The target is the cell division protein BolA from a Porticoccaceae bacterium, possibly just one domain of it. The site spans a helical surface, a short loop and an exposed beta-strand edge, and the binder is a nanobody. All structures and effects here come from computer prediction rather than measurement, so real binding may differ.

Target: MNQNEINDLLNSNFKNSVIKVTLKDSYCNIFIASDQFKGLSKLKCQQLVYSYISEQIASGSIHAVDLKLMTLQEYRNEDSPK

Starting nanobody: QVQLQESGGGLVQAGGSLRLSCAASGRWDDIFAMGWFRQAPGTEREFVAAILIGNGKEYYADSVKGRFTISIDKAKNTVYLQMNSLKPEDTAVYYCAAVSVSGTTVRLNYWGQGTQVTVSS

A model of the two together, with the target as the first chain:
């Protein structure tokens, strides 16, 4: 599985979102800024993302995934925390 | 850390059944998924089946779908693989594996030592 395939899978599930995927040696870094995270705890945000790629993780197509997740508002306010 | 111990392998006739068990010990509270992989001599290790701990969703390789069933007993920290309608091509060393969660990272990093399954015609 390659970086573009992961990126396409996430883009099909996170509309109007900022998505960045880096895949190196089956280690995958995923950044998503999305309004779909609005009102969710950090754990629920992680579970939502994992739900879309759980088959790839469980089958070993991706050996490791690291997530950085936020809302679009948090992304736009990145240098101005409240 | 998690340690995995497989059991239940053996020799069985084609068309027969075996049930593999994988007992997990140590700190397993942060396990995202458990599953089974297999490797025949001269081949790469291949995925067989997995189960997500949180919601119980099951995944199977196409070659075993309909014949193999994965299940979990959370009280015993044990995952099972029921293998029915076995074929000689199912002959392999079967490995239990676990996907752990640490902070924001999910990683397939725990492996058992393997149990041999041999299916004779």
């Amino acid at each position: 599985m390659n970086q573009n395939e992961i990126n396409d899978l996430l883009n099909s599930n996170f509309k109007n979102s900022v998505i960045k995927v880096t895949l190196k040696d089956s280690y995958c870094n995923i950044f998503i800024a999305s309004d779909q995270f609005k009102g969710l705890s950090k754990l629920k945000c992680q579970q939502l993302v994992y739900s879309y790629i759980s088959e790839q993780i469980a089958s070993g197509s991706i050996h490791a995934v690291d997530l950085k997740l936020m809302t679009l508002q948090e992304y736009r306010n990145e240098d101005s925390p409240k | 850390q998690v340690q995995l111990q497989e059991s239940g392998g053996g020799l069985v006739q084609a068309g027969g059944s075996l049930r593999l068990s994988c007992a997990a010990s140590g700190r397993w509270d942060d396990i995202f998924a458990m599953g089974w992989f297999r490797q025949a001599p001269g081949t790469e290790r291949e995925f067989v089946a997995a189960i997500l701990i949180g919601n119980g969703k099951e995944y199977y390789a196409d070659s075993v779908k309909g014949r193999f069933t994965i299940s979990i007993d959370k009280a015993k920290n044990t995952v099972y693989l029921q293998m029915n309608s076995l074929k000689p091509e199912d002959t392999a060393v079967y490995y239990c594996a676990a996907v752990s969660v640490s902070g924001t990272t999910v990683r397939l990093n725990y492996w058992g030592q393997g149990t041999q399954v041999t299916v004779s015609s």

Numbering runs sequentially along each chain, without an antibody scheme. Substitutions are always in the binder.

## Design 1: position 32

Binder Phe32, in CDR1, rests against target Tyr50, Ser54 and Ile57. Here's what p.Phe32Arg does: it sharply lowers predicted affinity. No reliable pose emerges, probably because a charged side chain suits this largely hydrophobic patch poorly.

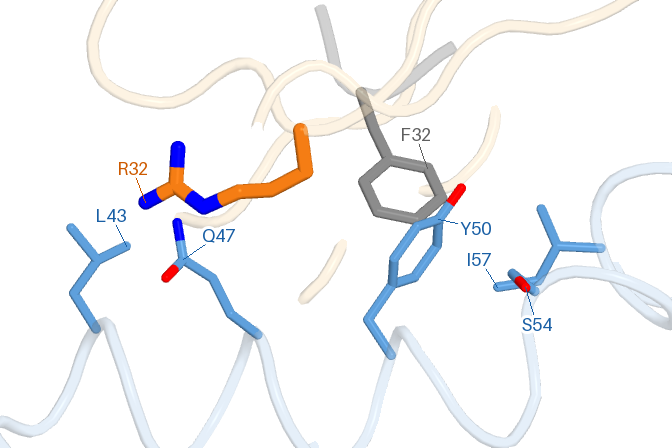
p.Phe32Arg near target Tyr50, Ser54 and Ile57, with the old side chain gray, the new one orange and target residues blue. The close-ups each come from a single predicted structure, whose polar contacts are dashed; a bond that most other predictions lack is treated as absent in the text.

## Design 2: position 54

CDR2's Gly54 makes no consistent target contact. The thing to know about p.Gly54Tyr is that it leaves the predicted interaction about the same. The ring only grazes target Gln47 and Ser51, apparently too lightly to matter. The starting nanobody remains the running best.

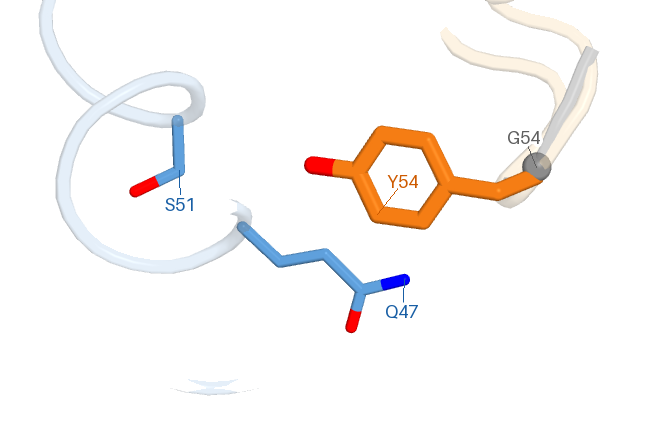
p.Gly54Tyr near target Gln47 and Ser51.

## Design 3: position 32

Phe32 lies on target Tyr50, Ser54 and Ile57. Swap in p.Phe32Tyr and you get a stronger predicted binder, the new running best. Tyrosine keeps the Tyr50 and Ile57 contacts, and binder Thr104 now meets target Leu67. The ring likely preserves the packing while its hydroxyl suits the patch's polar rim.

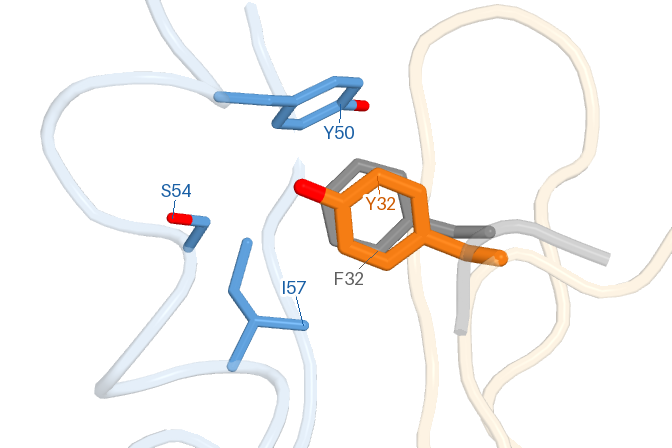
p.Phe32Tyr with target Tyr50, Ser54 and Ile57.

## Design 4: position 59

CDR2's Tyr59 hydrogen-bonds to target Ser54 and lies against Ser54, Glu55 and Ala58. With p.Tyr59Ser, predicted affinity falls steeply and the binder has no dependable placement. Serine keeps a hydroxyl but presumably lacks the reach and surface to replace the ring.

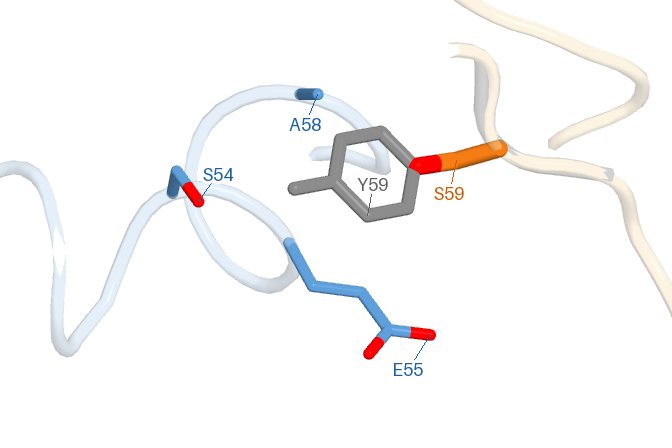
p.Tyr59Ser laid onto the earlier design's pose, with target Ser54, Glu55 and Ala58.

## Design 5: position 100

Ser100, in CDR3, has no lasting target contact. The modelled interaction is essentially unchanged by p.Ser100Val, which isn't kept. Valine doesn't engage the target either, and small contact shifts further along the loop seem to cancel out.

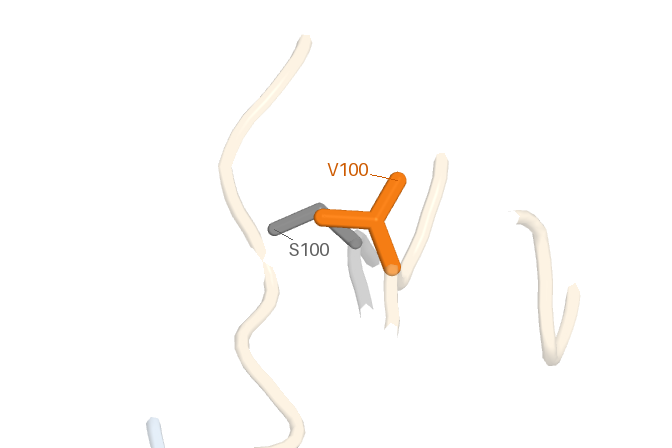
p.Ser100Val, with no target residue close enough to draw.

## Design 6: position 108

CDR3's Leu108 touches target His63, and their backbones hydrogen-bond. Swap in p.Leu108Gln and the binder is expected to be much weaker. Glutamine holds no stable contact, and binder Thr104 and Arg107 lose contacts with target Tyr50 and Ala64, respectively. Leucine's side chain may be what seats this stretch of backbone.

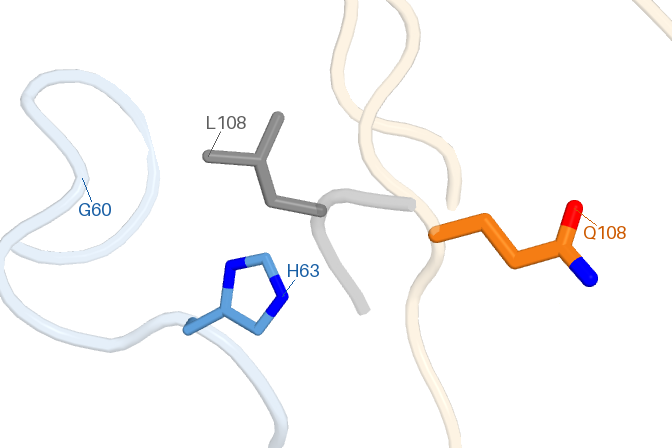
p.Leu108Gln near target Gly60 and His63.

## Design 7: position 105

CDR3's Thr105 touches and hydrogen-bonds to target Asp66. Here's what p.Thr105Ser does: it raises predicted affinity, making a new running best.

Serine keeps that bond, and its backbone bonds to target Tyr50. Binder Arg107 gains a salt bridge with Asp66 and a bond to Val65's backbone, while framework Phe37 reaches target Gly60. Losing the methyl group plausibly lets the loop settle against the strand.

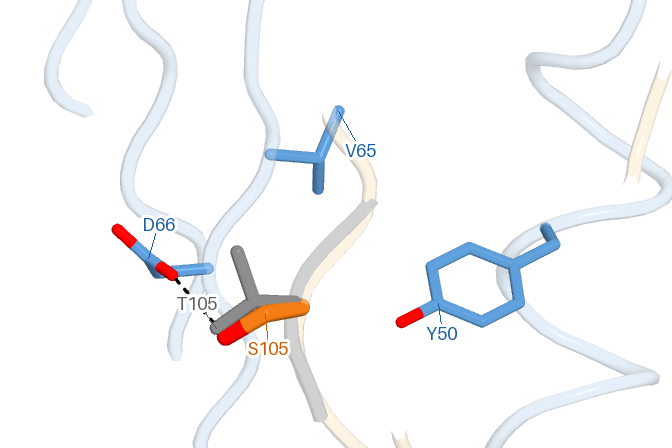
p.Thr105Ser with target Tyr50, Val65 and Asp66.

## Design 8: position 59

Tyr59 covers target Ser54, Glu55 and Ala58, with a hydrogen bond to Ser54. The thing to know about p.Tyr59Leu is that it greatly weakens the computed interaction. Leucine touches only Glu55, and as neighbors rearrange, binder Tyr32 loses target Ile57. With serine also costly, this position seems to need tyrosine's ring and hydroxyl reach.

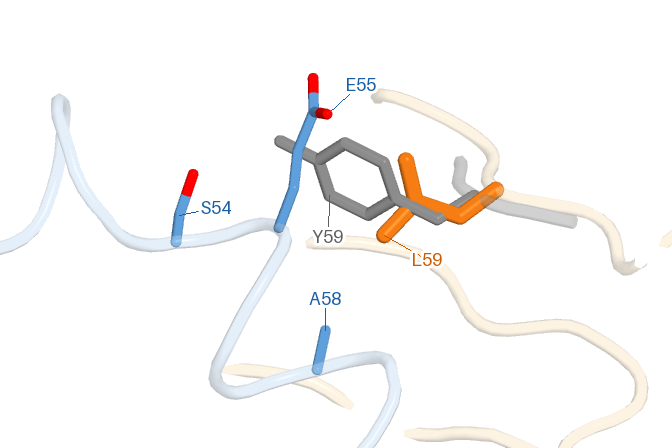
p.Tyr59Leu with target Ser54, Glu55 and Ala58.

## Design 9: positions 32, 50, 105 and 106

This design combines p.Tyr32Ile, p.Ala50Phe, p.Ser105Leu and p.Val106Tyr. Binder Tyr32 and Val106 share target Tyr50 and Ile57, and they hydrogen-bond to the backbones of Tyr50 and Val65, respectively. Binder Ala50 touches target Ala58, and Ser105 bonds to Tyr50 and Asp66.

The result is a far weaker predicted binder without a credible pose. Crowding and lost hydrogen bonds are both plausible, but no single substitution can be blamed.

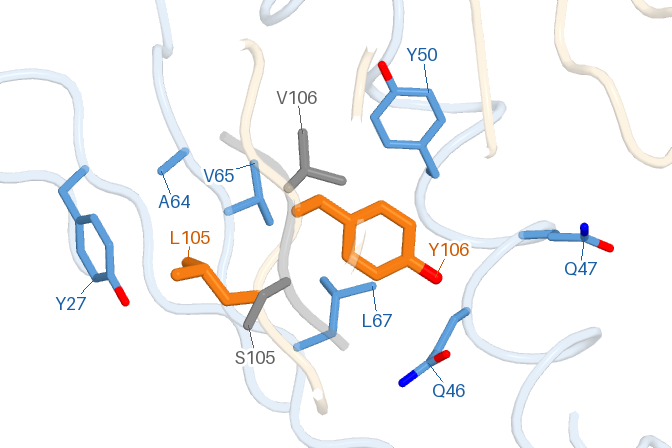
p.Val106Tyr and p.Ser105Leu near target Tyr50, Ala64, Val65 and Leu67.

## Design 10: position 107

Binder Arg107 touches target Ala64, bonds to Val65's backbone and forms a salt bridge with Asp66. Here's what p.Arg107Ser does: it lowers predicted affinity. Serine retains only Ala64, and binder Gly103 and Ser105 lose their bonds to target Tyr50. Small gains elsewhere apparently can't replace the charge pairing.

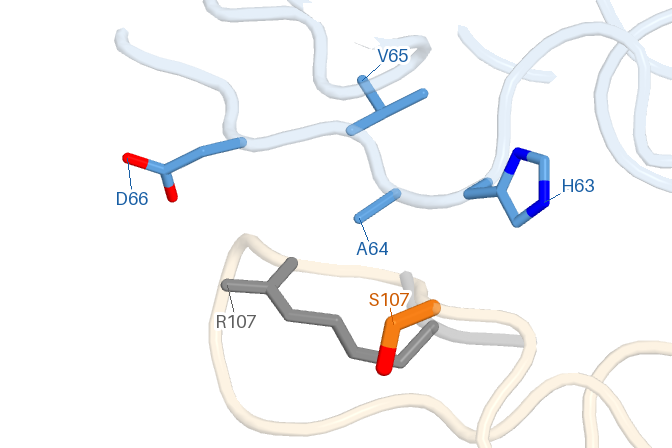
p.Arg107Ser with target Ala64, Val65 and Asp66.

## Design 11: position 52

CDR2's Leu52 just brushes target Ser54 and Ala58. The modelled interaction is much weaker with p.Leu52Tyr, and no convincing pose forms. Such light contacts don't explain the loss, though there may be no room for a ring.

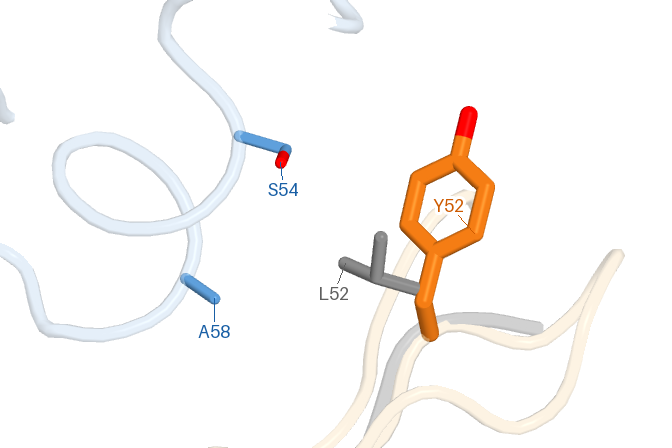
p.Leu52Tyr laid onto the earlier design's pose, with target Ser54 and Ala58.

## Design 12: positions 104 and 106

Binder Thr104 touches target Gln46 and Leu67, with backbone bonds to Tyr50 and Leu67. Val106 rests on Tyr50 and Ile57 and pairs with Val65's backbone. Swap in p.Thr104Asn and p.Val106Leu and the binder is predicted to be stronger, becoming the running best.

Asparagine hydrogen-bonds to Gln46, leucine adds packing on Val65, and both keep their strand pairing. A polar partner for Gln46 or a better-filled hydrophobic patch could each explain the gain.

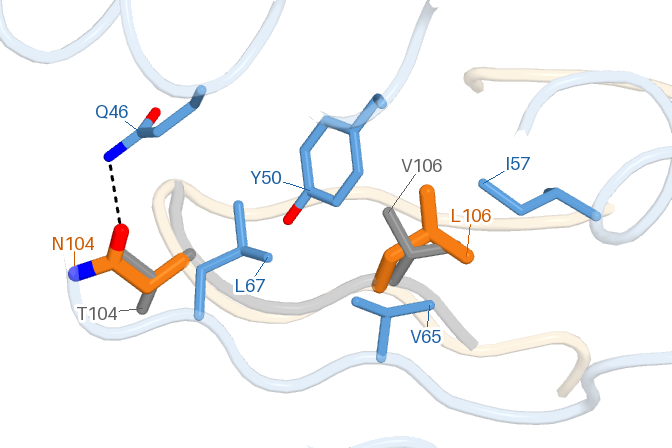
p.Thr104Asn and p.Val106Leu with target Gln46, Tyr50, Ile57, Val65 and Leu67.

## Design 13: positions 101, 103, 105 and 107

Here the substitutions are p.Val101Thr, p.Gly103Asn, p.Ser105Ile and p.Arg107Asp. Binder Val101, Gly103 and Ser105 all contact target Tyr50. Ser105 and Arg107 engage Asp66, and Arg107 also meets Ala64 and Val65.

Together they cut predicted affinity drastically, leaving no trustworthy pose. Aspartate might repel Asp66 and isoleucine lacks serine's hydroxyl, but the four effects can't be separated.

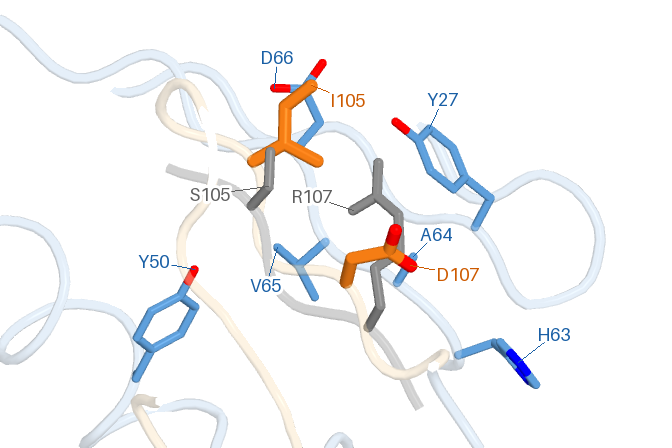
p.Arg107Asp and p.Ser105Ile near target Tyr50, Val65 and Asp66.

## Design 14: positions 32 and 104

Binder Tyr32 contacts target Tyr50 and Ile57, while Asn104 bonds to Gln46 and both touches and pairs with Leu67. The thing to know about p.Tyr32Phe with p.Asn104Asp is that the computed interaction hardly moves, so neither is kept.

Phenylalanine adds target Ser54, and aspartate loses the Gln46 bond but holds Leu67. Either both changes are mild here or they offset each other.

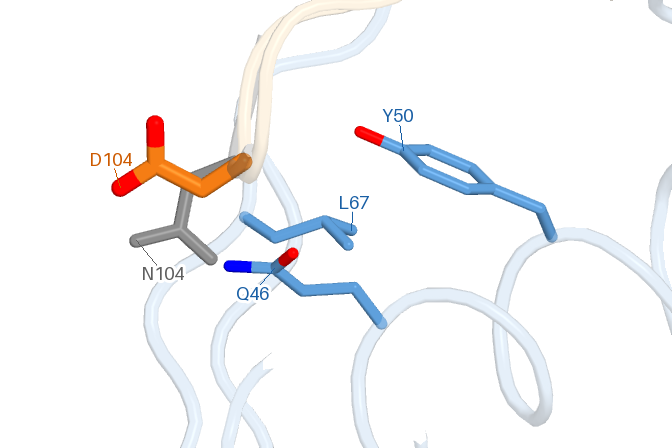
p.Asn104Asp with target Gln46, Tyr50 and Leu67.

## Design 15: position 32

Tyr32's ring sits against target Tyr50 and Ile57. Swap in p.Tyr32Val and you get a much weaker predicted binder with no settled pose. Valine is hydrophobic but short, which suggests this patch needs an aromatic ring's breadth.

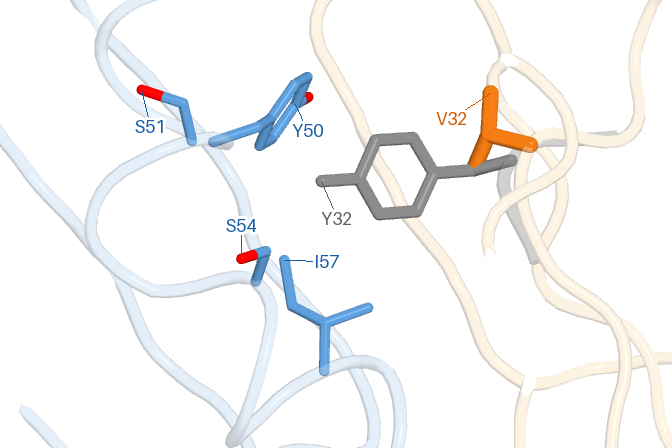
p.Tyr32Val laid onto the earlier design's pose, with target Tyr50, Ser54 and Ile57.

## Design 16: position 52

Binder Leu52 lightly touches target Ser54 and Ala58. Here's what p.Leu52Ile does: it keeps predicted affinity about level, so the running best stands. Isoleucine makes the same glancing contacts, probably because it is similar in size and chemistry.

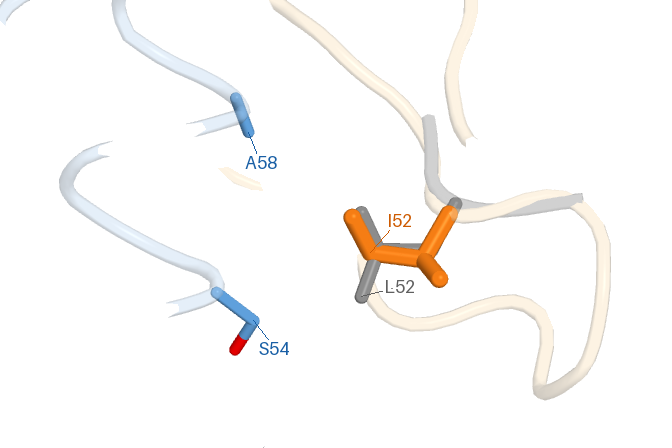
p.Leu52Ile with target Ser54 and Ala58.

## Design 17: positions 106 and 108

Binder Leu106 nestles against target Tyr50, Ile57 and Val65, Leu108 touches His63, and both pair with the target's backbone. Combining p.Leu106Ser and p.Leu108Tyr greatly weakens the modelled interaction.

Serine keeps Tyr50 and the backbone bond but loses its packing on Ile57 and Val65. Tyrosine leaves His63 for Ala58 and Gly60. Both changes could loosen CDR3's hold, in unknown proportions.

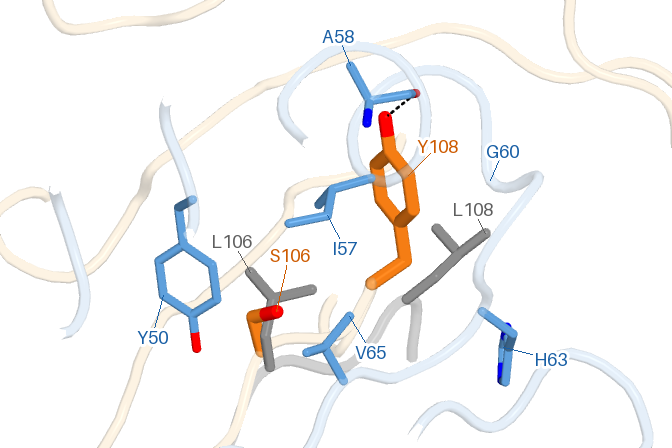
p.Leu106Ser and p.Leu108Tyr with target Tyr50, Ile57, Ala58, Gly60, His63 and Val65.

## Design 18: positions 52, 54, 99 and 102

Binder Leu52 skims target Ser54 and Ala58, Val99 touches Ile57, and Gly54 and Ser102 have no regular contacts. Swap in p.Leu52Ile, p.Gly54Tyr, p.Val99Ala and p.Ser102Arg and the binder is expected to be stronger. All four carry forward.

Binder Tyr54 now rests on target Gln47, and Gly103's backbone bond moves from Tyr50 to Gln46. Ile52 and Ala99 make only faint contacts and Arg102 no steady ones, while Asn104 and Arg107 each lose a contact. The first two substitutions were neutral alone in earlier backgrounds, so the source of the gain is unclear.

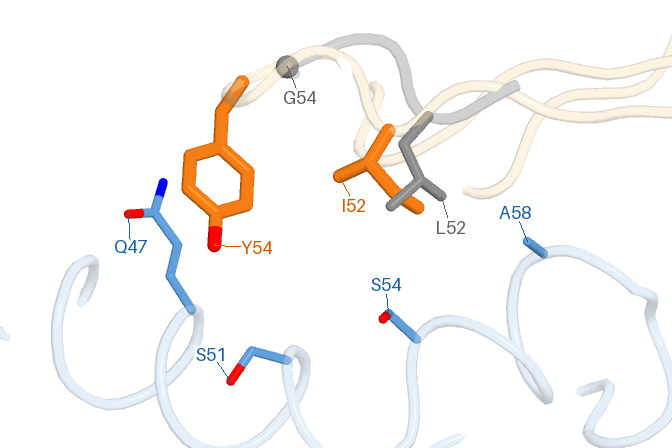
p.Leu52Ile and p.Gly54Tyr with target Gln47, Ser51, Ser54 and Ala58.

## Design 19: position 106

Binder Leu106 fits against target Tyr50, Ile57 and Val65 and pairs with Val65's backbone. Here's what p.Leu106Phe does: it lowers predicted affinity substantially.

Phenylalanine keeps those contacts and adds His63 and Ala64, while binder Tyr54 loses target Gln47. The contacts alone don't explain the drop; the larger ring may wedge the binder out of position.

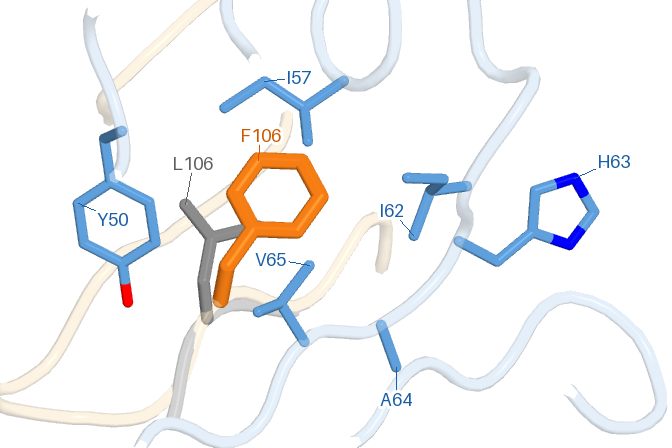
p.Leu106Phe with target Tyr50, Ile57, His63, Ala64 and Val65.

## What this target favors

Design 18 is the overall best, with a confidently modelled interface and far stronger predicted binding than the start. It carries p.Phe32Tyr, p.Leu52Ile, p.Gly54Tyr, p.Val99Ala, p.Ser102Arg, p.Thr104Asn, p.Thr105Ser and p.Val106Leu.

Final nanobody: QVQLQESGGGLVQAGGSLRLSCAASGRWDDIYAMGWFRQAPGTEREFVAAIIIYNGKEYYADSVKGRFTISIDKAKNTVYLQMNSLKPEDTAVYYCAAASVRGNSLRLNYWGQGTQVTVSS

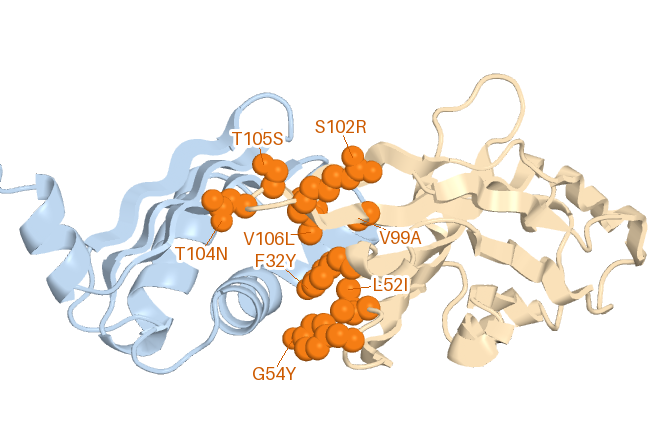
The final complex, with the target pale blue, the binder pale orange and side chains that differ from the start as orange spheres.

The predictions favor a CDR3 whose residues 104, 106 and 108 pair backbone to backbone with target Leu67, Val65 and His63. Along it, they favor serine at 105 and arginine at 107 for target Asp66, and leucine at 108. The best design also has polar asparagine at 104, facing target Lys42 and Gln46, and a medium aliphatic leucine at 106.

On the helical surface, they favor an aromatic ring at binder position 32, preferably tyrosine, over target Tyr50 and Ile57, and tyrosine at 59 against Ser54, Glu55 and Ala58. Binder position 52 accepts leucine or isoleucine, while framework Phe37 and Phe47 cover target Ser59.

They argue against charged or small residues at binder position 32, shortening 59, removing the charge at 107, making 108 polar, and putting aromatic rings at 52 or 106.